Student: What is the target?

Tutor: A metal-dependent phosphohydrolase from Actinomycetes, or possibly one domain of it. The binder is an antibody Fv, with each chain numbered sequentially.

Student: Here is the target sequence: MTIPTPIRTDLTQRWNEPHRKHHNQRHLDEVLAALETLRGAGLEFAERPVVLAAWFHDAIYDPAGSDNEGDSAELARSLLAEDPDRDEVARLVEMTRDHRPADDDANGIALADADFSVLGADPARYDEYAAGVRAEYRHVPDLIFRSTRRGILAEFLTRDHLYASAQAQRLWEEQARANLRREVRSLVRPAG

And the starting binder: VH: QVQLQQWGAGLLKPSETLSLTCAVYGGSLDGYLWSWIRQPPGKGLEWIGEILAPIFTDYNPSLKSRVTISVDTSKNQFSLKLSSVTAADTAVYYCARLGSAGGTVYFGNWGQGTLVTVSS VL: DVVMTQSPLSLPVTPGEPASISCRSSQSLLDSRGNNDLDWYLQKPGQSPQLLIYLASERASGVPDRFSGSGSGTDFTLKISRVEAEDVGVYYCMQTFDDPFTFGQGTKVEIK

Here is the predicted structure of the unmutated complex.
């Protein structure tokens, strides 16, 4: 699947912005690879709009911003103005705000599960991801960051499933939960 | 200096629910993991589970179907419930605070222990 | 579950002599950060367990320097360079590498 050259150039520059420590080119490459893994495991989705949505989903990323997903979706509408997949790509990008696709949303499920693939990575890669997130938020005082991050990860752990597709659950669910528990434990305070 | 003080009923009949409470003095529940561990008489230690207030829990799979750990932040307490007890659940039960170092945890502070005996 | 095996299970000692306790895990405890996720605890007679060593080799606050931990991967050792009467009790290793956290069977140290 080929991204139009002007779009690929613009998005590549954005994904390589210096402030990005996790939400960078590596993340994009991993999401794209995860989509291929899910397709190979039998997950069905429309390849073109989902791959385009992967390229756009964090195209605007400001750790201090209030609506990166909405801004990224608007960028997709602008750059894909004449594209027949425009509205589906923008919809998919907005869906990444909460990673809660509807049960019949095949494209949303594929993107959401691929976007969460890093959670199911081996422990060394997960720990790099977690360090990258901390570095992107280094302006936040440690007490506040640890408390906020613990809350986010704890919410993920209360869900029945992190992944919507059976394919992603089989591939990544167990390791992802182990990784999340390990990070939560690392965010607690020293005991005396 | 954080101190943990625990209490609860020490004698149960089979099928009853074990219920223990641990009060935390000299510190807050916030920012720490809190755990229950048990020790059958004359035997080794078994981890039961942990809680990060207010709702994240992680339990030993061998007990998960019967265990609930919960927090009462207004009283600075956390508790253990273990349903459908049998004689195999007879043990000294400990509450503990987990701290972290190097990205993993350790049991830095322990309660005094409560012997729970399940008759029959 | 990770199985933790201690040896010996009973260790009679003479005060002033060294003591050594072995702990072996059924899988490596070396985590992705390069740490060995192993603790040592002492349960003195009639008391709750207390932390001695974490991360295989780090002494907890207030623990005398006669206690030392070593080892990596699957094989770990707790050493007491000169046993004192107050060191009697049951010593446990415990792993925090994988859920559920598991303890060794314990090593009872007592004065002979």
């Amino acid at each position: 699947m080929t991204i139009p050259t002007p779009i690929r150039t613009d998005l590549t520059q954005r994904w390589n912005e210096p402030h990005r420590k996790h939400h960078n080119q590596r993340h994009l490459d991993e999401v794209l690879a995860a989509l291929e893994t899910l397709r190979g495991a039998g997950l069905e989705f429309a390849e073109r709009p989902v791959v385009l949505a992967a390229w756009f989903h964090d195209a605007i990323y400001d750790p201090a911003g209030s609506d990166n997903e909405g801004d990224s979706a608007e960028l997709a509408r602008s750059l894909l103005a004449e594209d027949p997949d425009r509205d589906e790509v923008a919809r998919l990008v907005e869906m990444t705000r909460d990673h809660r696709p509807a049960d019949d949303d095949a494209n949303g499920i594929a993107l959401a599960d691929a976007d969460f693939s890093v959670l199911g990575a081996d422990p060394a890669r997960y720990d790099e991801y977690a360090a990258g997130v901390r570095a992107e938020y280094r302006h936040v005082p440690d007490l506040i960051f640890r408390s906020t991050r613990r809350g986010i990860l704890a919410e993920f752990l209360t869900r029945d499933h992190l992944y919507a597709s059976a394919q992603a659950q089989r591939l990544w669910e167990e390791q992802a939960r182990a990784n999340l528990r390990r990070e939560v434990r690392s965010l607690v305070r020293p005991a005396g | 200096q954080v101190q943990l003080q625990q209490w609860g009923a020490g004698l149960l009949k089979p099928s009853e629910t074990l219920s223990l409470t641990c009060a935390v003095y000299g510190g807050s529940l916030d920012g720490y993991l809190w755990s229950w561990i048990r020790q059958p008489p004359g035997k080794g230690l078994e981890w039961i589970g942990e809680i990060l207030a207010p709702i994240f829990t992680d339990y030993n799979p061998s007990l998960k179907s019967r265990v609930t750990i919960s927090v009462d932040t207004s009283k600075n307490q956390f508790s253990l419930k273990l349903s459908s007890v049998t004689a195999a659940d007879t043990a000294v039960y400990y509450c503990a605070r987990l701290g972290s170092a190097g990205g993993t945890v350790y049991f830095g502070n322990w309660g005094q222990g409560t012997l729970v005996t399940v008759s029959s | 579950d990770v199985v933790m095996t201690q040896s010996p299970l009973s260790l009679p000692v003479t005060p002033g002599e060294p003591a050594s306790i072995s702990c072996r895990s059924s899988q490596s405890l070396l985590d992705s950060r390069g740490n060995n996720d192993l603790d040592w605890y002492l349960q003195k007679p009639g008391q709750s367990p207390q932390l001695l060593i974490y991360l295989a080799s780090e002494r907890a606050s207030g623990v005398p320097d006669r206690f030392s931990g070593s080892g990596s991967g699957t094989d770990f050792t707790l050493k007491i360079s000169r046993v004192e009467a107050e060191d009697v009790g049951v010593y446990y290793c415990m792993q925090t590498f994988d859920d559920p956290f598991t303890f060794g069977q314990g090593t009872k140290v007592e004065i002979k």

Where do they meet?

Tutor: On an arginine-rich helical surface of the target, including Arg150, Arg181 and Arg185, and on the tail from Val188 to Gly192. All structures and binding effects here are computed by a model rather than measured.

Student: The first candidate is VL p.Asp99Glu, in CDR-L3, where the aspartate forms salt bridges with the target's Arg181 and Arg185. Does the swap improve binding?

Tutor: No, predicted binding is far worse, and the model cannot place the binder reliably. Glutamate keeps the charge but adds a methylene, so reach may matter here.

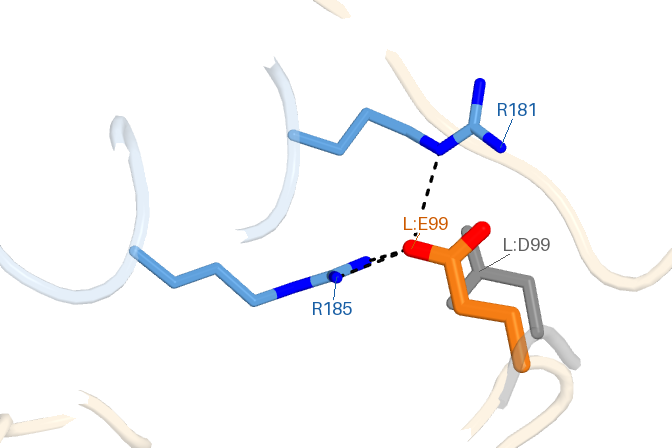
VL p.Asp99Glu near Arg181 and Arg185, with the old side chain gray, the new one orange and target residues blue. Each close-up shows one of several predicted models, with close polar atoms joined by dashes; a bond that most other predictions lack is treated as absent in the text.

Student: VH Leu52, in CDR-H2, rests against the target's Arg150. True or false: with VH p.Leu52Val, the binder no longer binds as well as the running best.

Tutor: True, it is predicted to bind much less well, with no dependable pose. Arginine's hydrocarbon stem offers a nonpolar surface, which the shorter valine may fail to reach.

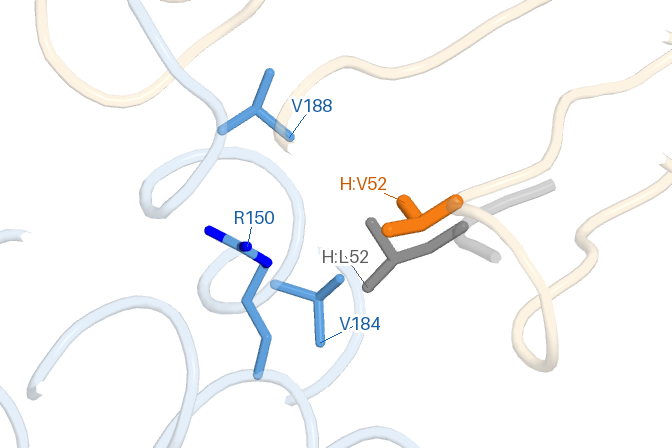
VH p.Leu52Val with target residues Arg150, Val184 and Val188.

Student: VH Leu98, in CDR-H3, only grazes the target's Val188, Arg189 and Ala191. Is binding better after VH p.Leu98His, or not?

Tutor: Not better; the prediction is worse. Histidine makes no lasting target contact. VH Asp30 gains a backbone hydrogen bond to Arg189, but VH Tyr32, Ser100 and Tyr106 each lose one to the tail's backbone. Leucine may help shape the loops holding that tail.

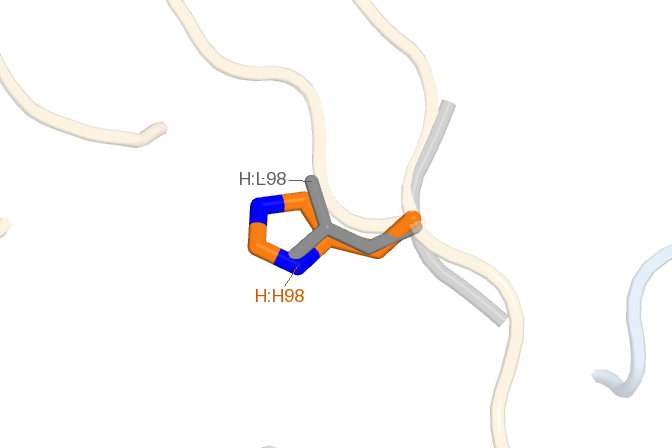
VH p.Leu98His, with no target residue near enough to be drawn.

Student: VH Glu50, in CDR-H2, forms a salt bridge with the target's Arg185. Would the VH p.Glu50Leu variant bind less well than the running best?

Tutor: Yes, far less well in the model, which finds no convincing pose. Leucine cannot pair with a charge, so Arg185 probably loses an important partner.

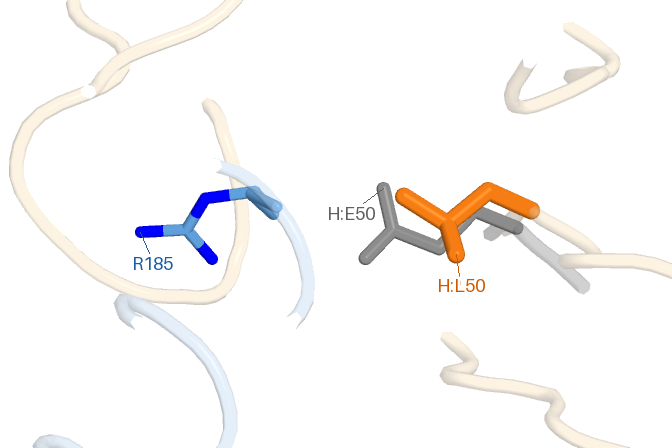
VH p.Glu50Leu beside the target's Arg185.

Student: VL Ser32, in CDR-L1, sits against the target's Pro123 and Ala124 and hydrogen-bonds to Asp127. Does the VL p.Ser32Thr variant bind more tightly than the running best?

Tutor: Yes, it is predicted to bind more tightly, and it becomes the running best. Threonine makes the same contacts. Its hydroxyl still serves Asp127, while the added methyl may fit more snugly against the nonpolar proline and alanine.

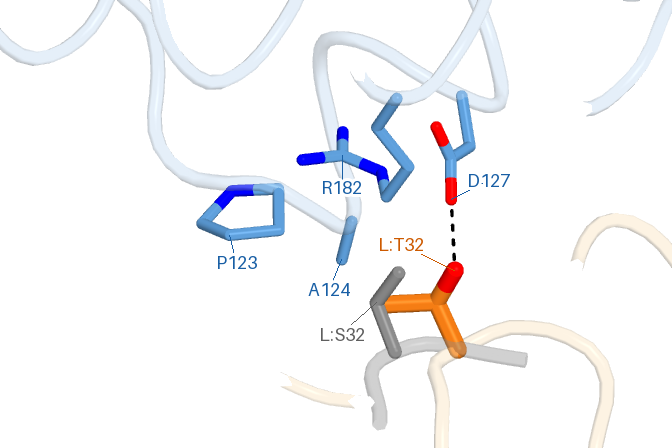
VL p.Ser32Thr with target residues Pro123, Ala124, Asp127 and Arg182.

Student: With that threonine in place, VL Asp99 still bridges to Arg181 and Arg185. True or false: VL p.Asp99Glu would cost this binder some binding.

Tutor: True, much of the predicted binding is lost, and again no reliable pose emerges. The CDR-L1 change apparently does nothing to accommodate the longer acid.

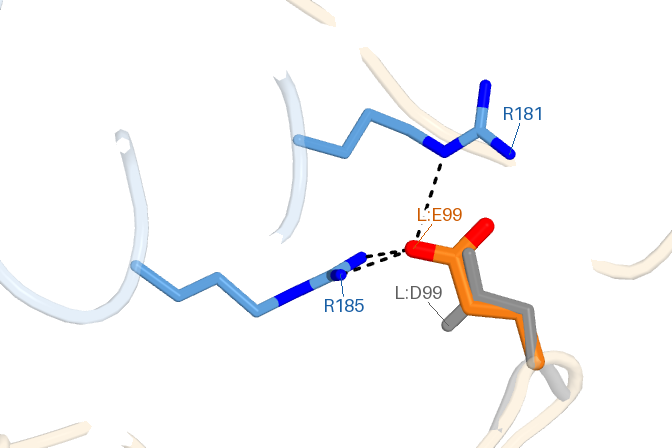
VL p.Asp99Glu with the target's Arg181 and Arg185.

Student: VH Ser100, in CDR-H3, hydrogen-bonds to the backbone of the target's Arg185 and Ser186, touches Val188, and pairs backbone to backbone with Arg189. Does VH p.Ser100Ala improve binding?

Tutor: No, computed binding falls sharply, and the pose is uncertain. Alanine lacks only the hydroxyl, which suggests that side-chain hydrogen bonds help secure the start of the tail.

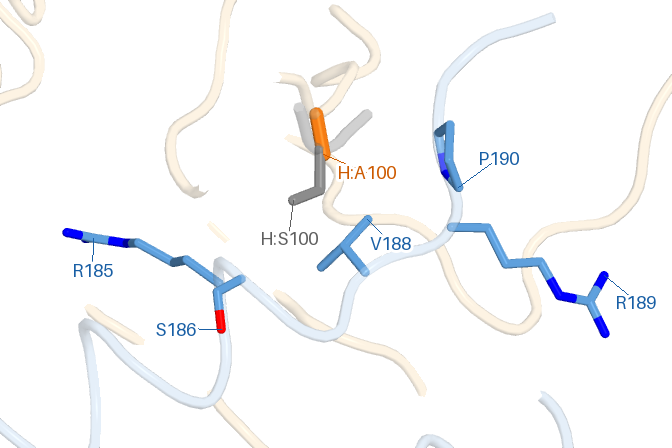
VH p.Ser100Ala with target residues Arg185, Ser186, Val188, Arg189 and Pro190.

Student: Take that same serine and its backbone partners. True or false: with VH p.Ser100Asp, the binder no longer binds as well as the running best.

Tutor: True, it is expected to bind far less well, with no trustworthy pose. Aspartate is polar, but its charged side chain cannot donate a hydrogen bond and would probably face backbone carbonyl oxygens unfavorably.

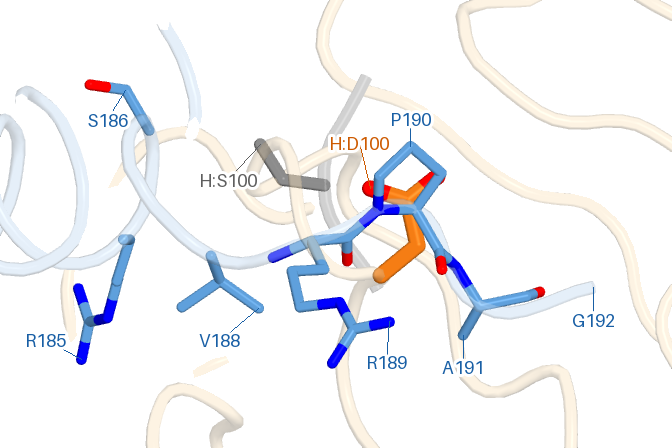
VH p.Ser100Asp laid onto the earlier design's pose, with target residues Arg185, Ser186 and Val188 through Gly192.

Student: VH Phe56, in CDR-H2, lies against the target's Leu157, Arg181 and Val184. Is binding better after VH p.Phe56Tyr, or not?

Tutor: Better, the model predicts, so the running best now carries this swap too. Tyrosine keeps Leu157 and contacts Ala154 in place of Arg181 and Val184. The ring may sit more comfortably on that helix; no hydrogen bond from its hydroxyl appears to explain the gain.

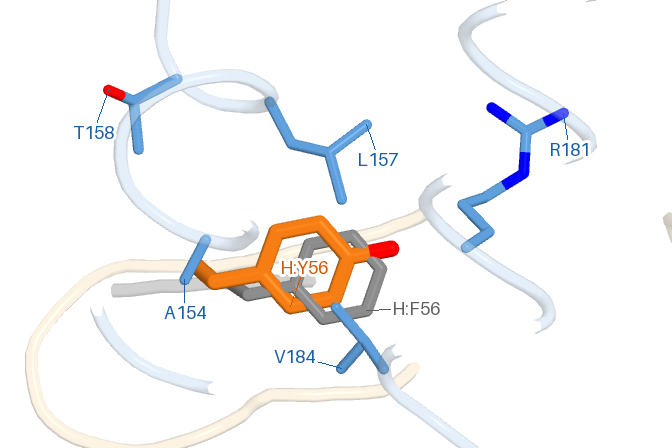
VH p.Phe56Tyr with target residues Ala154, Leu157, Thr158, Arg181 and Val184.

Student: In this new background, VL Asp99 keeps both arginine salt bridges. Would the VL p.Asp99Glu variant bind less well than the running best?

Tutor: Yes, far less well by prediction. This time there is a pose, with glutamate bridging both arginines and pressing against Arg185. VH Ser100 trades its hydrogen bond to Arg185's backbone for one to Val188's, and VH Asp30 gains one to Arg189. These contacts do not explain so large a drop.

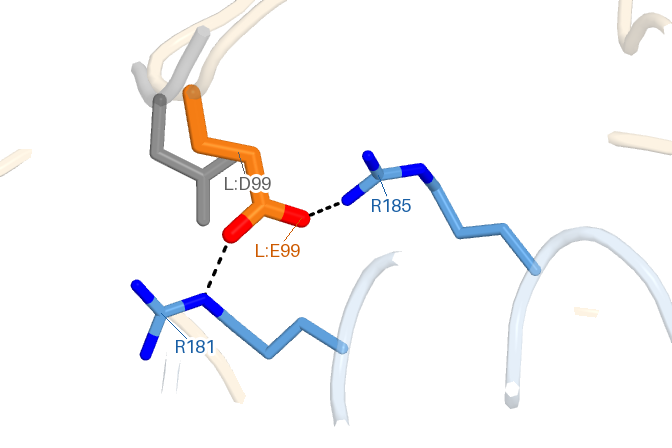
VL p.Asp99Glu alongside target residues Arg181 and Arg185.

Student: Back to VH Leu52, lying on the target's Arg150. Does the VH p.Leu52Arg variant bind more tightly than the running best?

Tutor: No; modelled binding is much weaker, without a settled pose. Arginine brings length and positive charge close to the target's own arginines. Together with valine, this suggests the spot wants a nonpolar side chain of about leucine's size.

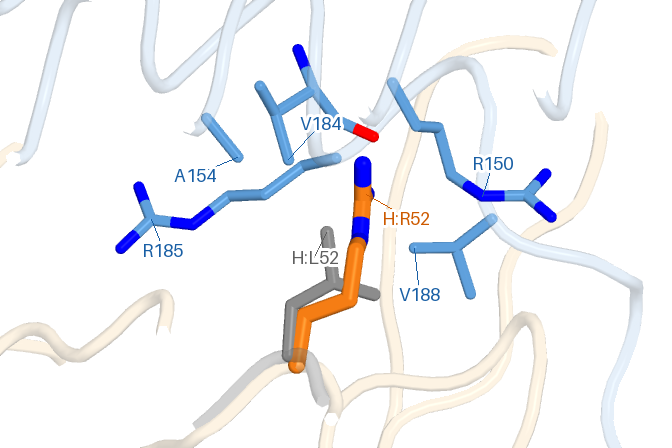
VH p.Leu52Arg laid onto the earlier design's pose, with target residues Arg150, Ala154, Val184, Arg185 and Val188.

Student: VH Val105, in CDR-H3, touches the target's Arg185. True or false: VH p.Val105Ile would cost the binder some binding.

Tutor: True, predicted binding drops. Isoleucine still touches Arg185, but VH Ser100 loses its hydrogen bond to that residue's backbone. New contacts from VH Asp30 to Arg189, VH Ser100 to Ser186 and VL Thr32 to Ala124 evidently do not compensate. The extra carbon may crowd the area.

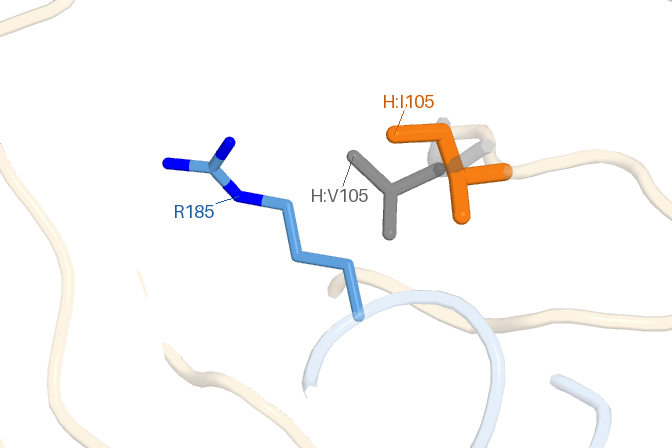
VH p.Val105Ile beside the target's Arg185.

Student: VH Tyr106, also in CDR-H3, rests on the target's Ala191 and hydrogen-bonds to its backbone. Does VH p.Tyr106Asp improve binding?

Tutor: No, it is far worse in the prediction, and the binder has no clear placement. A short acid probably cannot replace the broad ring that supports the tail.

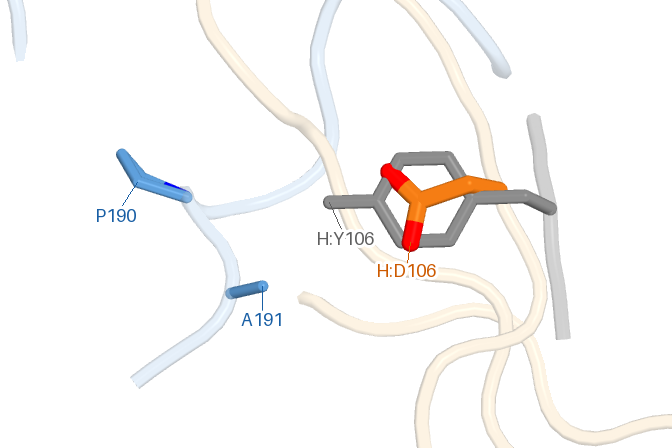
VH p.Tyr106Asp with the target's Pro190 and Ala191.

Student: VH Ile55, in CDR-H2, leans on the target's Thr158. True or false: with VH p.Ile55Leu, the binder no longer binds as well as the running best.

Tutor: False; it is predicted to bind about as well, and the running best keeps isoleucine. Leucine only brushes Thr158, so close packing there seems to contribute little.

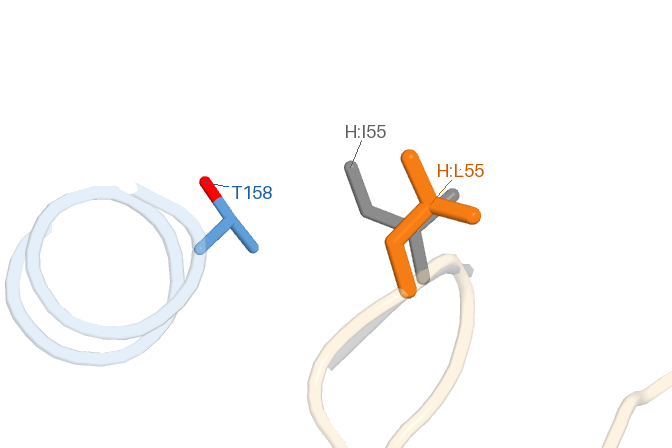
VH p.Ile55Leu next to the target's Thr158.

Student: VH Asp58, in CDR-H2, lies against the target's Arg181 and forms salt bridges with it and Arg185. Is binding better after VH p.Asp58Asn, or not?

Tutor: Better, yes, as computed, and this becomes the running best. Asparagine still touches Arg181 but gives up both salt bridges. With VH Glu50 and VL Asp99 already serving those arginines, a third acid may be surplus.

The tail contacts also shift. VH Asp30 gains a backbone hydrogen bond to Arg189, and VH Ser100 bonds to the backbone of Val188 and Arg189 instead of Arg185. VH Arg97 loses its packing on Ala191, and VH Tyr106 its hydrogen bond there. The cause of the gain is therefore uncertain.

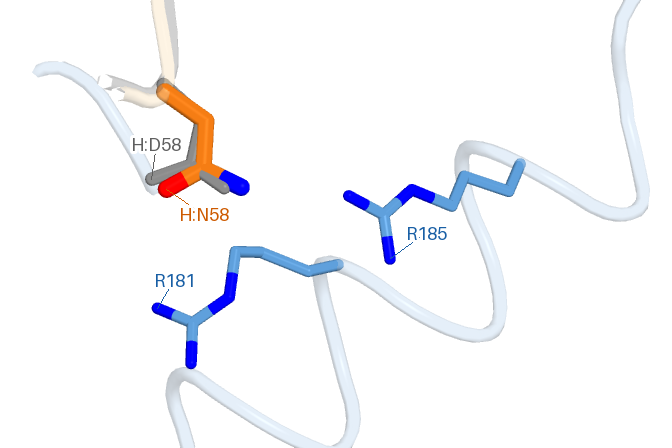
VH p.Asp58Asn with the target's Arg181 and Arg185.

Student: With that acid gone, VL Asp99 still pairs with Arg181 and Arg185. Would the VL p.Asp99Glu variant now bind less well than the running best?

Tutor: Yes, predicted binding is again far weaker. Glutamate bridges and packs against both arginines, and VH Tyr56 gains contact with Arg181, so the contacts offer no clear explanation. Across these backgrounds, the likeliest reading is that aspartate's shorter reach suits the site.

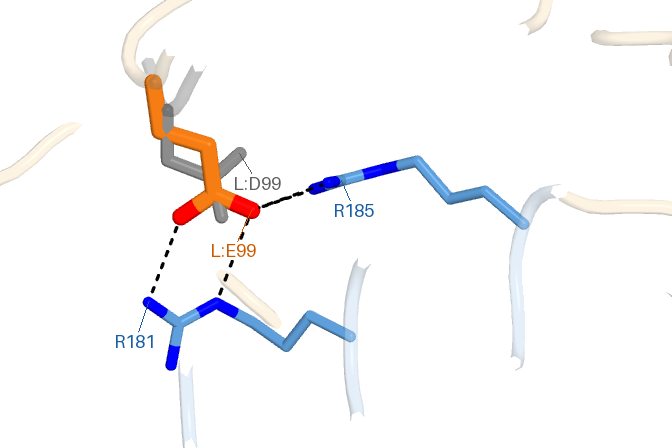
VL p.Asp99Glu shown with target residues Arg181 and Arg185.

Student: VH Ser100 now touches the target's Val188, hydrogen-bonds to the backbone of Val188 and Arg189, and pairs backbone to backbone with Arg189 and Ala191. Does the VH p.Ser100Arg variant bind more tightly than the running best?

Tutor: No, predicted binding is essentially unchanged, so serine stays. Arginine keeps the backbone pairing and both interactions with Val188. It also packs against the target's Arg146, where like charges may offset any benefit. Serine and arginine can donate side-chain hydrogen bonds, unlike alanine and aspartate, which may explain the pattern, though those two were tried in an earlier background.

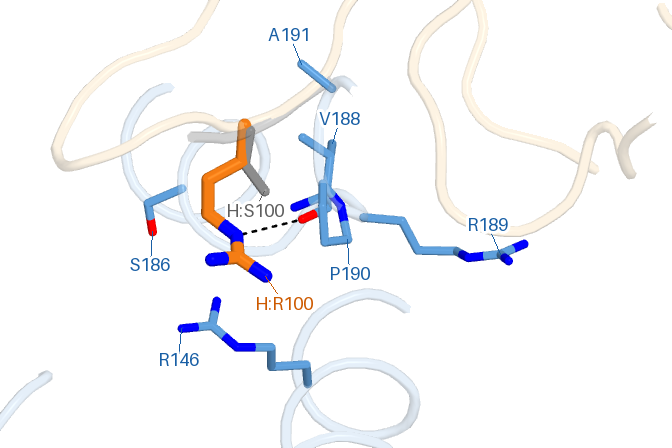
VH p.Ser100Arg with target residues Arg146, Ser186, Val188, Arg189, Pro190 and Ala191.

Student: Which design is best overall?

Tutor: The one carrying VL p.Ser32Thr + VH p.Phe56Tyr + VH p.Asp58Asn. It is predicted to bind far better than the start, with a confidently modelled interface.

Its sequence is: VH: QVQLQQWGAGLLKPSETLSLTCAVYGGSLDGYLWSWIRQPPGKGLEWIGEILAPIYTNYNPSLKSRVTISVDTSKNQFSLKLSSVTAADTAVYYCARLGSAGGTVYFGNWGQGTLVTVSS VL: DVVMTQSPLSLPVTPGEPASISCRSSQSLLDTRGNNDLDWYLQKPGQSPQLLIYLASERASGVPDRFSGSGSGTDFTLKISRVEAEDVGVYYCMQTFDDPFTFGQGTKVEIK

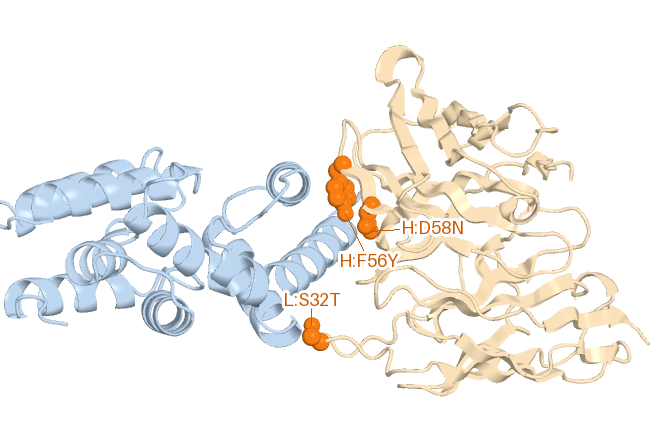
The whole final complex, with the target pale blue, the binder pale orange and side chains that differ from the start as orange spheres.

Student: So what does this target want from a binder?

Tutor: Around its Arg181 and Arg185, the predictions favor precisely placed acids, glutamate at VH 50 and aspartate at VL 99, with neutral asparagine at VH 58 and compact valine at VH 105. Along the tail, they favor backbone pairing, a hydrogen-bond donor at VH 100, tyrosine at VH 106 and leucine at VH 98. On the helices, they favor leucine at VH 52 against Arg150, tyrosine at VH 56 against Ala154 and Leu157, and threonine at VL 32 beside Asp127. VH 55 accepts either isoleucine or leucine.

They argue against lengthening the acid at VL 99, removing the one at VH 50, shrinking or charging VH 52, and putting aspartate at VH 100 or 106. Even on this arginine-rich surface, the position of a negative charge appears to matter more than how many the binder carries.